Minibinder design review: an Abi-like protein from Actinomycetes

Target sequence: MSSASTTGGDQGWDHAVILHLLTDERFASYRAGRTLDGAFALYEWNMVASAAVMTTTGMVEVIVRNALDRQLAEWAATRHSGASWLDVIPLDPRGQDDLRKARRRAGGLGASHGKVIAELTFGFWRYLVASRYFTALWVPQLHEAFPAGASDLRRRRKDVEHLLQEQQFVRNRAAHHEPIHRRNLQADFDGAVRLCDWIHPQAAAWVASKSSLPAVIAARPTL

Starting binder: MSKYEFSEENNEEFIEEVDKLQDKYFEEQEKLIKEFDKKNKEFASLSDEEKEENAPEGAKEEEKFNKDMQKAYEKYDKEVDEVIDKFEKRQ

This is the structural model for those sequences.
Amino acid sequence: MSSASTTGGDQGWDHAVILHLLTDERFASYRAGRTLDGAFALYEWNMVASAAVMTTTGMVEVIVRNALDRQLAEWAATRHSGASWLDVIPLDPRGQDDLRKARRRAGGLGASHGKVIAELTFGFWRYLVASRYFTALWVPQLHEAFPAGASDLRRRRKDVEHLLQEQQFVRNRAAHHEPIHRRNLQADFDGAVRLCDWIHPQAAAWVASKSSLPAVIAARPTL
Amino acid sequence: MSKYEFSEENNEEFIEEVDKLQDKYFEEQEKLIKEFDKKNKEFASLSDEEKEENAPEGAKEEEKFNKDMQKAYEKYDKEVDEVIDKFEKRQ
């Protein structure tokens, strides 16, 4: 039996060769005060953490998207004679462009509501809770997507907007393979669960039970 | 009637004001992120010995980044409240 290193020598690779292949810029942030093996442990952990962020924020995205879609359908049903909200929502030029692109990706004029909704980005949904839609959407209806949020509608909107911004930020860094190992990922997990809890307690329970972030955070290499 | 049901003219003006605040906030946010990313790059270029000596400074820079991001949000948050109050009173 080989007494080979835990660095991958038994498995046909060597950290020094891998370092050369990775090109320095991305790896440099992990080298602080560490052996090469320690830097690779943190780099590899960061990849696992990024995957956990992507799945966690993905669950949040689906929950938030569907909660907002339900309220927008109700808004259209009661205020616009049951027209599809996609046809009557008072979007700014950015939102109109996002919707046009989503319709194209979903298959054009014949695309189902569900296909169009699925093509709208996380940022689209975040922007619908922004202050510019306070009077047009939030006060009349969208606050109902988060019934367990703050009782004050101004506070509720701010709380929701803030957590969505944080989720989008960490998701974007994870998606672009940027270092997140210095970030307070526990706060990101707590925010994901809280945002879903404002929608429905079982959504919070589902995210909390399925997210690997707590286990990944606990397994972070020490320096 | 909700106290936030502004006239069409007032609502258009309200939207213009909050859009400007949001743009200002996004600019500040991007500035802070860019500065933080730059500092992370500078730290990453240090020798292993220098990184160990400067590890407390790296933690302080992240704490400062988090505080500055929160302050920028709180300022934006307060400014939006002031605009809402302004248009609520105008009715």
């Amino acid at each position: 039996m080989s007494s080979a290193s835990t660095t991958g020598g038994d498995q046909g690779w060597d950290h020094a060769v891998i370092l050369h292949l990775l090109t320095d810029e991305r790896f440099a942030s992990y080298r602080a005060g560490r052996t090469l093996d320690g830097a690779f442990a943190l780099y590899e952990w960061n990849m696992v953490a990024s995957a956990a962020v992507m799945t966690t924020t993905g669950m949040v995205e689906v929950i938030v998207r569907n909660a907002l879609d339900r309220q927008l359908a109700e808004w259209a049903a009661t205020r616009h004679s049951g027209a599809s909200w996609l046809d009557v929502i008072p979007l700014d030029p950015r939102g109109q462009d996002d919707l046009r692109k989503a319709r194209r990706r979903a298959g054009g004029l014949g695309a189902s509501h569900g296909k169009v909704i699925a093509e709208l980005t996380f940022g689209f949904w975040r922007y619908l809770v922004a202050s510019r839609y306070f009077t047009a959407l939030w006060v009349p209806q969208l606050h109902e997507a988060f019934p367990a949020g703050a009782s004050d509608l101004r506070r509720r909107r701010k709380d929701v907007e803030h957590l969505l911004q944080e989720q989008q930020f960490v998701r974007n860094r994870a998606a672009h393979h940027e270092p997140i190992h210095r970030r307070n990922l526990q706060a990101d997990f707590d925010g994901a669960v809280r945002l879903c809890d404002w929608i429905h307690p079982q959504a919070a329970a589902w995210v909390a039970s399925k997210s690997s972030l707590p286990a990944v955070i606990a397994a972070r290499p020490t320096l | 009637m909700s106290k936030y049901e502004f006239s069409e003219e007032n609502n258009e003006e309200f939207i213009e004001e909050v859009d400007k605040l949001q743009d200002k906030y996004f600019e500040e946010q991007e500035k802070l992120i860019k500065e933080f990313d730059k500092k992370n790059k500078e730290f990453a270029s240090l020798s292993d010995e220098e990184k160990e000596e400067n590890a407390p400074e790296g933690a302080k820079e992240e704490e400062k980044f988090n505080k500055d991001m929160q302050k920028a949000y709180e300022k934006y948050d307060k400014e939006v409240d002031e605009v809402i109050d302004k248009f609520e009173k105008r009715q």

Nothing here has been assayed: all structures and effects on binding are computed predictions.

Trial 1. The swap is D to L at position 77, in the binder's second helix, where the aspartate forms salt bridges with target R155 and K158. Modelling places the variant far below the starting design, which remains the working design. No reliable pose emerges. A purely hydrocarbon side chain probably suits this charged patch poorly.

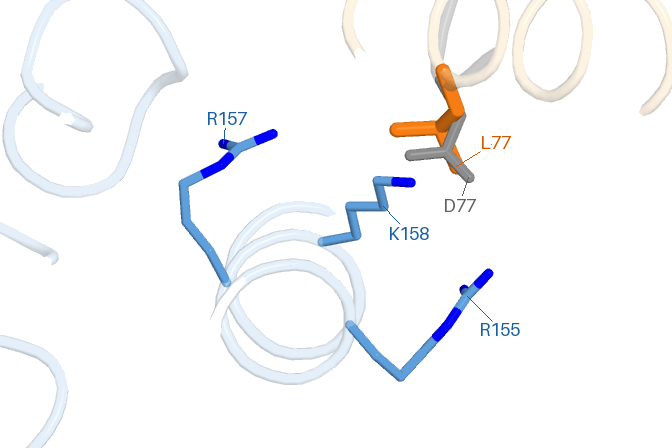
D to L at position 77, overlaid on the earlier pose near R155, R157 and K158, with the old side chain gray, the new one orange and target residues blue. Only one of the repeated predictions is pictured each time, with dashes for its possible hydrogen bonds; the text goes by what most predictions agree on, which may be fewer bonds.

Trial 2. The first helix takes D to E at position 19, Q to F at 22, N to D at 40 and F to W at 43. D19 pairs with target R132 and F43 rests on target A32, while Q22 and N40 only graze the target. Following these swaps, predicted binding is severely impaired. With no dependable pose, the damage cannot be traced to any one of them.

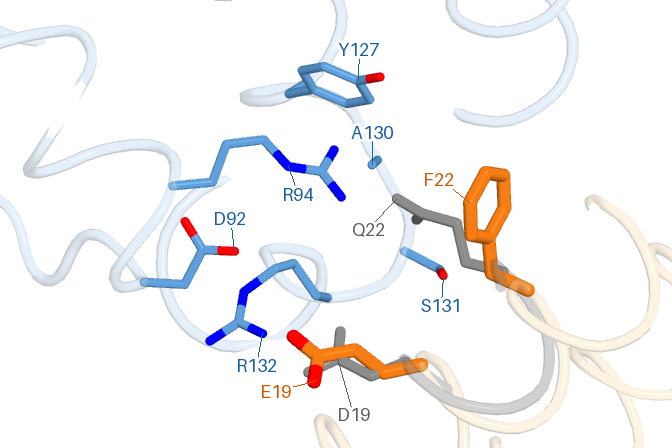
Q to F at position 22 and D to E at 19, overlaid on the earlier pose near target Y127, S131 and R132.

Trial 3. The swaps are F to W at position 6, a loop residue lying against target T135, and D to E at 48, which brushes target R31. They yield a binder expected to grip about as firmly as the working design. W6 still meets T135, but binder F14 no longer does, and E48 finds no lasting partner. The larger ring may simply redistribute the packing.

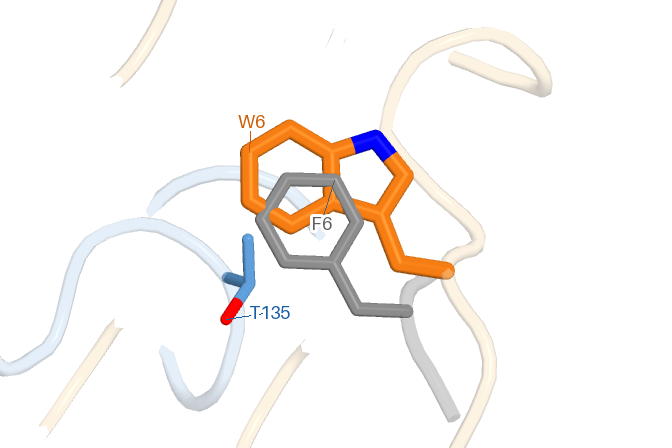
F to W at position 6, beside target T135.

Trial 4. The swap is D to Y at position 77, replacing the partner of target R155 and K158. Predicted affinity roughly matches that of the working design. The tyrosine lies against K158 and hydrogen-bonds to target E161. Negative charge therefore seems dispensable here, and the contrast with leucine suggests that a polar tip matters.

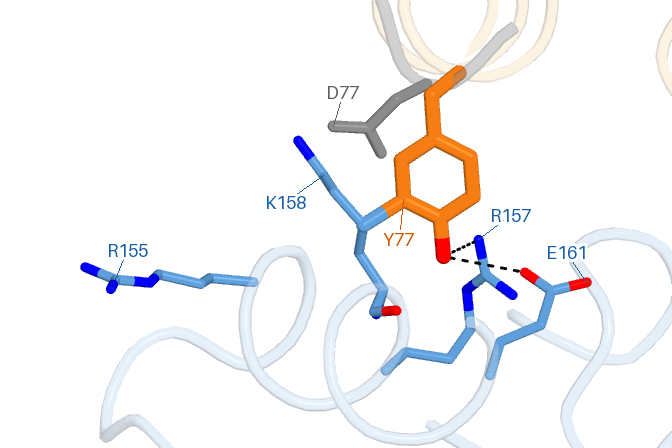
D to Y at position 77, among target R155, K158 and E161.

Trial 5. The swaps are K to R at position 41, which skims target E25, and I to N at 84, which sits against target F134 and R154. This binder is predicted to bind about as strongly as the working design. R41 remains peripheral, and N84 keeps only R154. Binder D77 and V80 lose some packing, which a new hydrogen bond from binder Y4 to target D152 may offset.

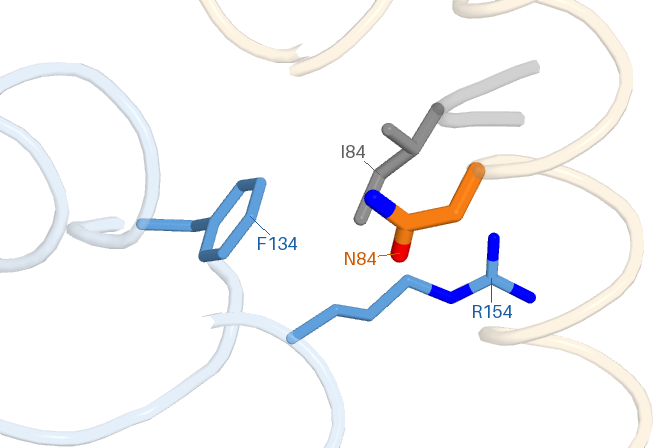
I to N at position 84, near target F134 and R154.

Trial 6. The swap is Y to L at position 25, where the first-helix tyrosine hydrogen-bonds to target Q165. Modelling puts it about level with the working design. L25 makes no persistent contact, binder Y73 gains a hydrogen bond to target E161, and binder D77 loses its salt bridge to target K158. The bond to Q165 appears expendable.

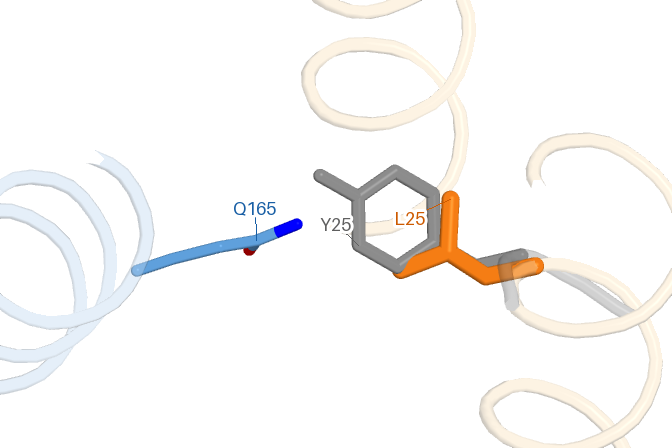
Y to L at position 25, near target Q165.

Trial 7. The swap is Q to L at position 70, a second-helix residue that just reaches target H162. Predicted binding is essentially unchanged. Leucine makes equally faint contact, so its hydrophobic surface probably has little to bury against.

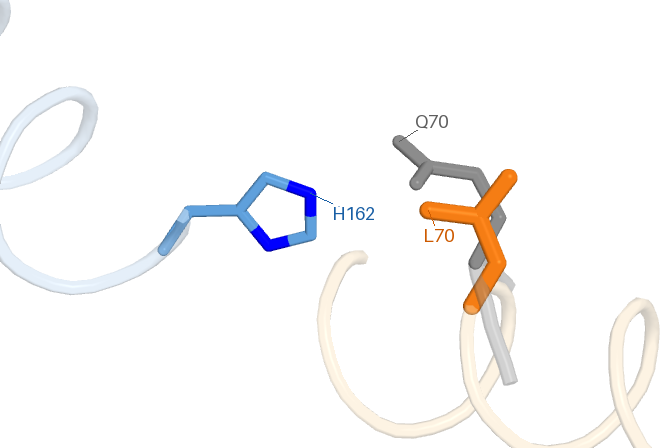
Q to L at position 70, near target H162.

Trial 8. The swaps are Y to I at position 4, in the opening loop, and I to L at 33, in the first helix. Y4 nestles against target F134, V139 and R154, and I33 against target F169. The resulting binder is expected to grip far less firmly. I4 only grazes target T135 and V139, L33 loses F169, and binder Y25 loses its bond to target Q165. Poorer packing at two separate sites is the likely cause, though their shares are unknown.

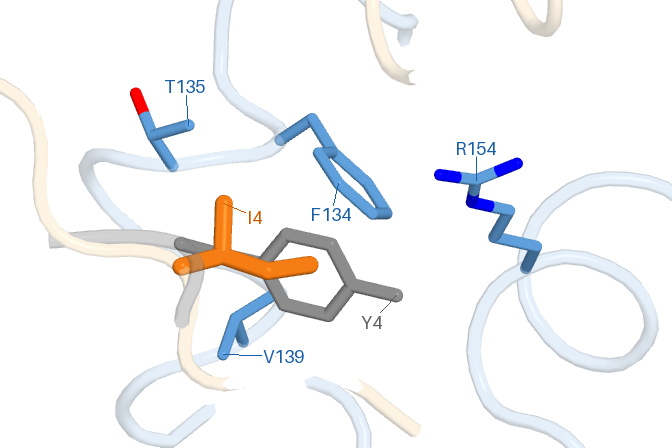
Y to I at position 4, near target F134, V139 and R154.

Trial 9. The first helix takes V to W at position 18, which rests on target S131, and D to H at 37, which pairs with target R173 but lies near the like-charged E178. Predicted affinity drops steeply, and no convincing pose is found. Tryptophan may crowd the target's loop, or the lost acid may matter; this trial cannot separate the two.

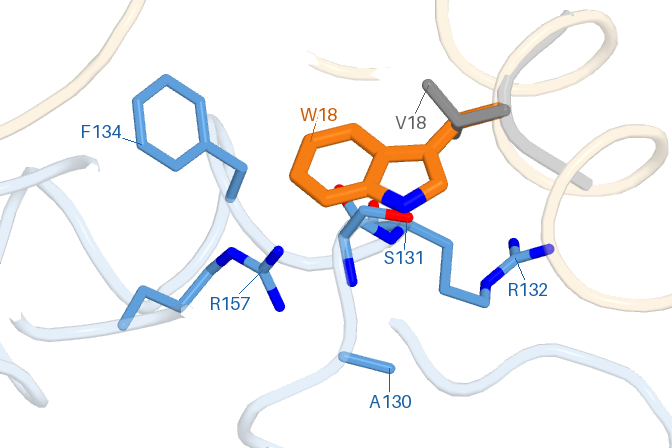
V to W at position 18, overlaid on the earlier pose near target S131, R132 and F134.

Trial 10. The swaps are M to K at position 1, which has no regular target contact, and K to L at 51, which lies along target R31. This binder is predicted to bind more strongly and becomes the working design. K1 stays out of the interface, while L51 covers both target A28 and R31. Trading a positive charge beside arginine for hydrophobic packing is a plausible explanation, though neither swap is tested alone.

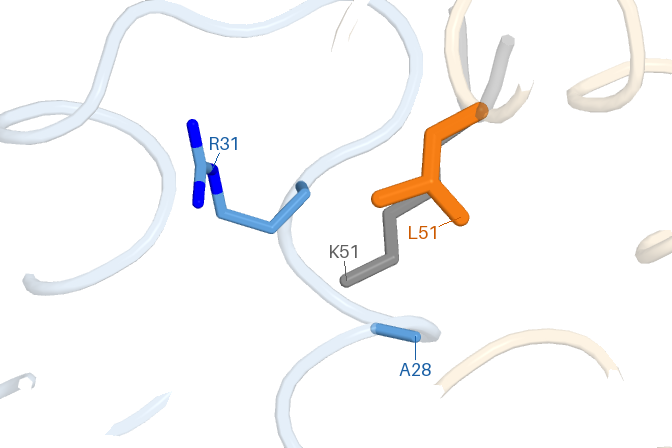
K to L at position 51 beside target A28 and R31, with the old binder overlaid on the new pose.

Trial 11. The swaps are F to Y at position 6, Y to F at 73, Y to L at 76 and D to E at 77. F6 touches target T135, and Y73 bonds to the backbone of target K158 while resting on H162 and Q165. Y76 hydrogen-bonds to target S131 and E161, and D77 pairs with K158. Modelling places the variant far below the working design, without a trustworthy pose. Disturbing three neighbours on one helix face may be too much, but no single culprit is identified.

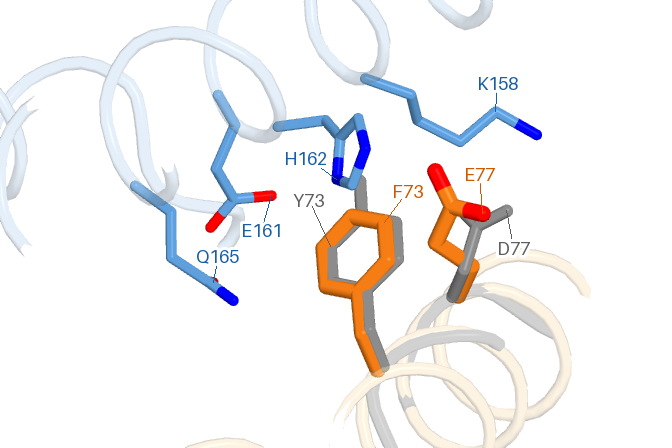
Y to F at position 73 and D to E at 77, overlaid on the earlier pose near target K158, E161 and H162.

Trial 12. The swaps are D to E at position 19, F to D at 36, A to Q at 59 and D to Y at 77. The old residues respectively pair with target R132, lie against R173, graze R182 and pair with K158. Predicted binding is impaired. E19 keeps R132 but nears the acidic target D92, D36 exchanges packing for a salt bridge with R182, and Q59 makes no stable contact. Y77 behaves as in trial 4, so repulsion at 19 and the lost ring at 36 are likelier suspects.

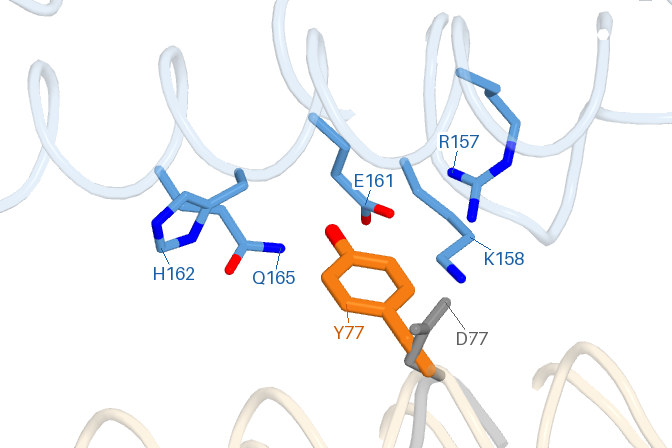
D to Y at position 77, among target K158, E161 and H162.

Trial 13. The swap is Y to F at position 73 alone, removing the hydroxyl that bonds to the backbone of target K158. It yields a binder expected to grip more firmly, and is carried forward. The ring still rests on target H162 and Q165, and binder Y76 now presses against target E161. The hydroxyl may have cost more to bury than its bond repaid. This swap by itself evidently does not explain trial 11.

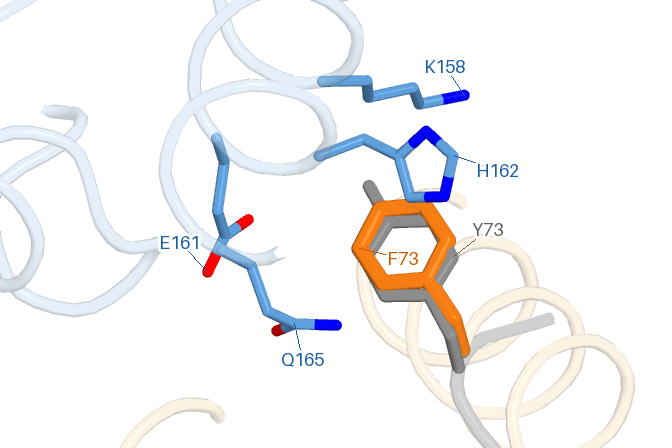
Y to F at position 73, near target K158, H162 and Q165.

Trial 14. The swaps are Q to R at position 22, which now hydrogen-bonds to the target's S131–R132 loop, and E to K at 62, which lies against target R182. Predicted affinity falls far below that of the working design, and the pose moves. R22 reaches target D92 and Y127 but sits close to R132, K62 loses contact, and binder Y25 and F26 lose contacts too. Both swaps put positive charge near target arginines, so repulsion is a likely cause.

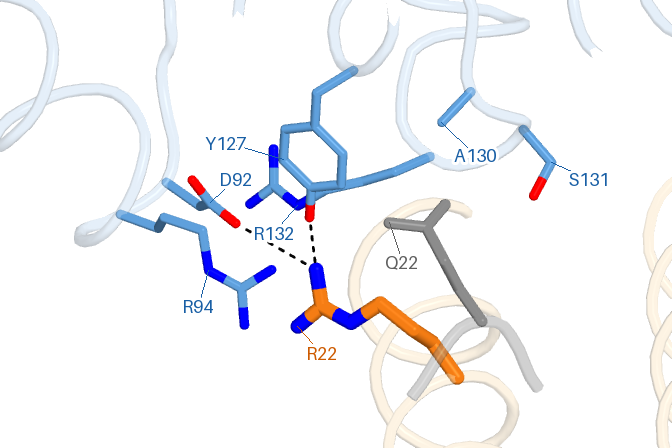
Q to R at position 22, among target D92, Y127 and R132.

Trial 15. The swaps are D to P at position 19, the salt-bridge partner of target R132, and F to Y at 65, which rests on target F169. This binder is predicted to bind much more weakly. P19 hardly reaches R132, and Y65 no longer holds F169. Proline, lacking a backbone NH, may distort the first helix, and the added hydroxyl may fit poorly against F169.

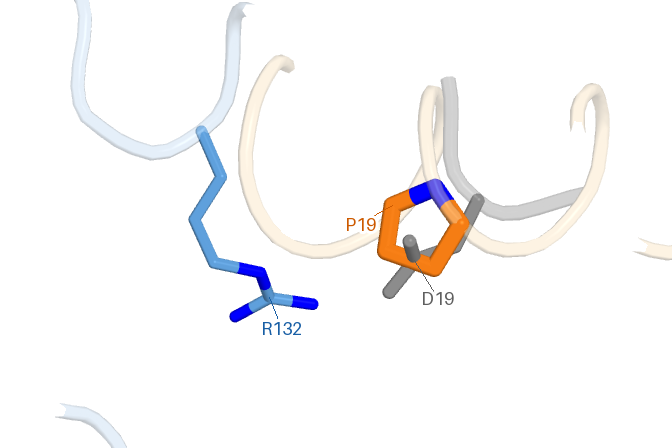
D to P at position 19 near target R132, with the old binder overlaid on the new pose.

Trial 16. The swaps are V to T at position 18, D to A at 19, Q to D at 22 and M to R at 69. The first three contact the target's S131–R132 loop, while M69 has no consistent partner. Modelling places the variant above the working design, which it replaces. T18 and A19 stay against that loop. D22 keeps the hydrogen bonds and, along with binder D23, forms a salt bridge to R132. R69 pairs with target E166 and lies on F169. These gains probably outweigh new like-charge approaches to target E161 and R183, although no swap can be credited alone.

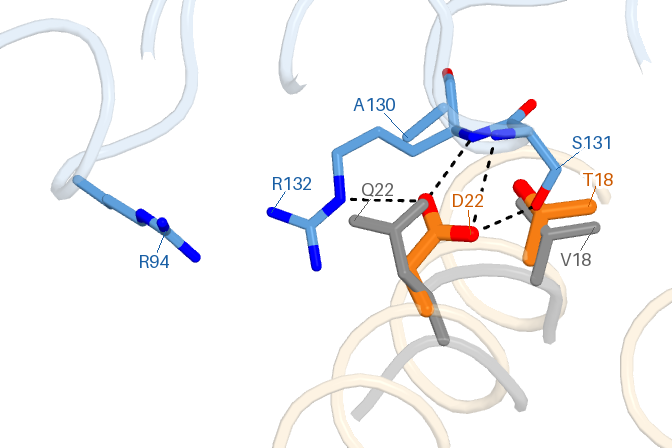
Q to D at position 22 and V to T at 18, beside target A130, S131 and R132.

Trial 17. The second helix takes G to A at position 58 and A to D at 59, both at the fringe of target R182. Predicted binding is about the same, so the working design stands. A58 remains marginal, and D59 forms a salt bridge with R182, perhaps adding little because binder E62 already pairs with it.

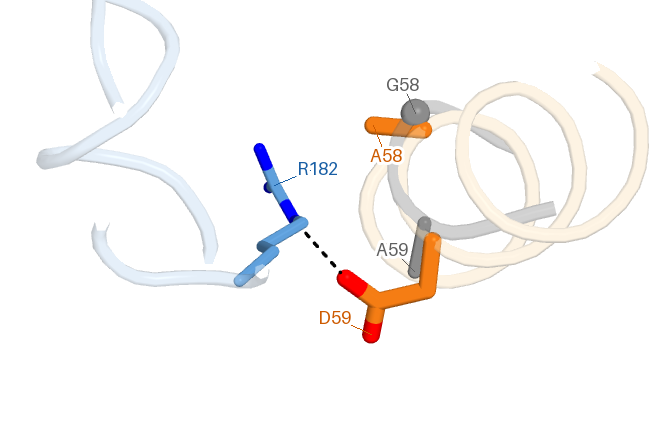
A to D at position 59 and G to A at 58, near target R182.

The best design comes from trial 16 and retains the swaps of trials 10 and 13. It is predicted to bind far better than the start, with a confidently modelled interface.

Final binder: KSKYEFSEENNEEFIEETAKLDDKYFEEQEKLIKEFDKKNKEFASLSDEELEENAPEGAKEEEKFNKDRQKAFEKYDKEVDEVIDKFEKRQ

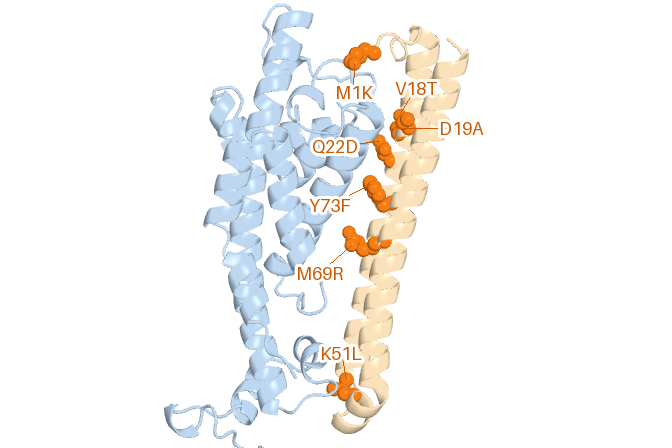
The final complex, with the target pale blue, the binder pale orange and side chains that differ from the start as orange spheres.

The predictions favor acids facing this target's many basic residues: binder D22 and D23 at R132, D37 at R173, E62 at R182, and D81, D85 and E88 around R154. The binder's R69 complements the target's acidic E166. Position 77 accepts aspartate or tyrosine, and position 19 can be alanine when neighbouring acids engage R132.

They also favor close packing from the binder's Y4 and F14 at target F134, I33 and F65 at F169, L51 at A28 and R31, and F73 at H162, where phenylalanine outperforms tyrosine. A compact residue at position 18 and a hydrogen-bonding Y76 face target S131. Positions 25 and 70 tolerate leucine without predicted gain.

The clearest thing to avoid is leucine at 77. Positive charge at 22 and 62, tryptophan at 18, proline at 19, and swaps of the packing residues at 4, 33 and 65 also look risky, although each is seen only in combination with other changes.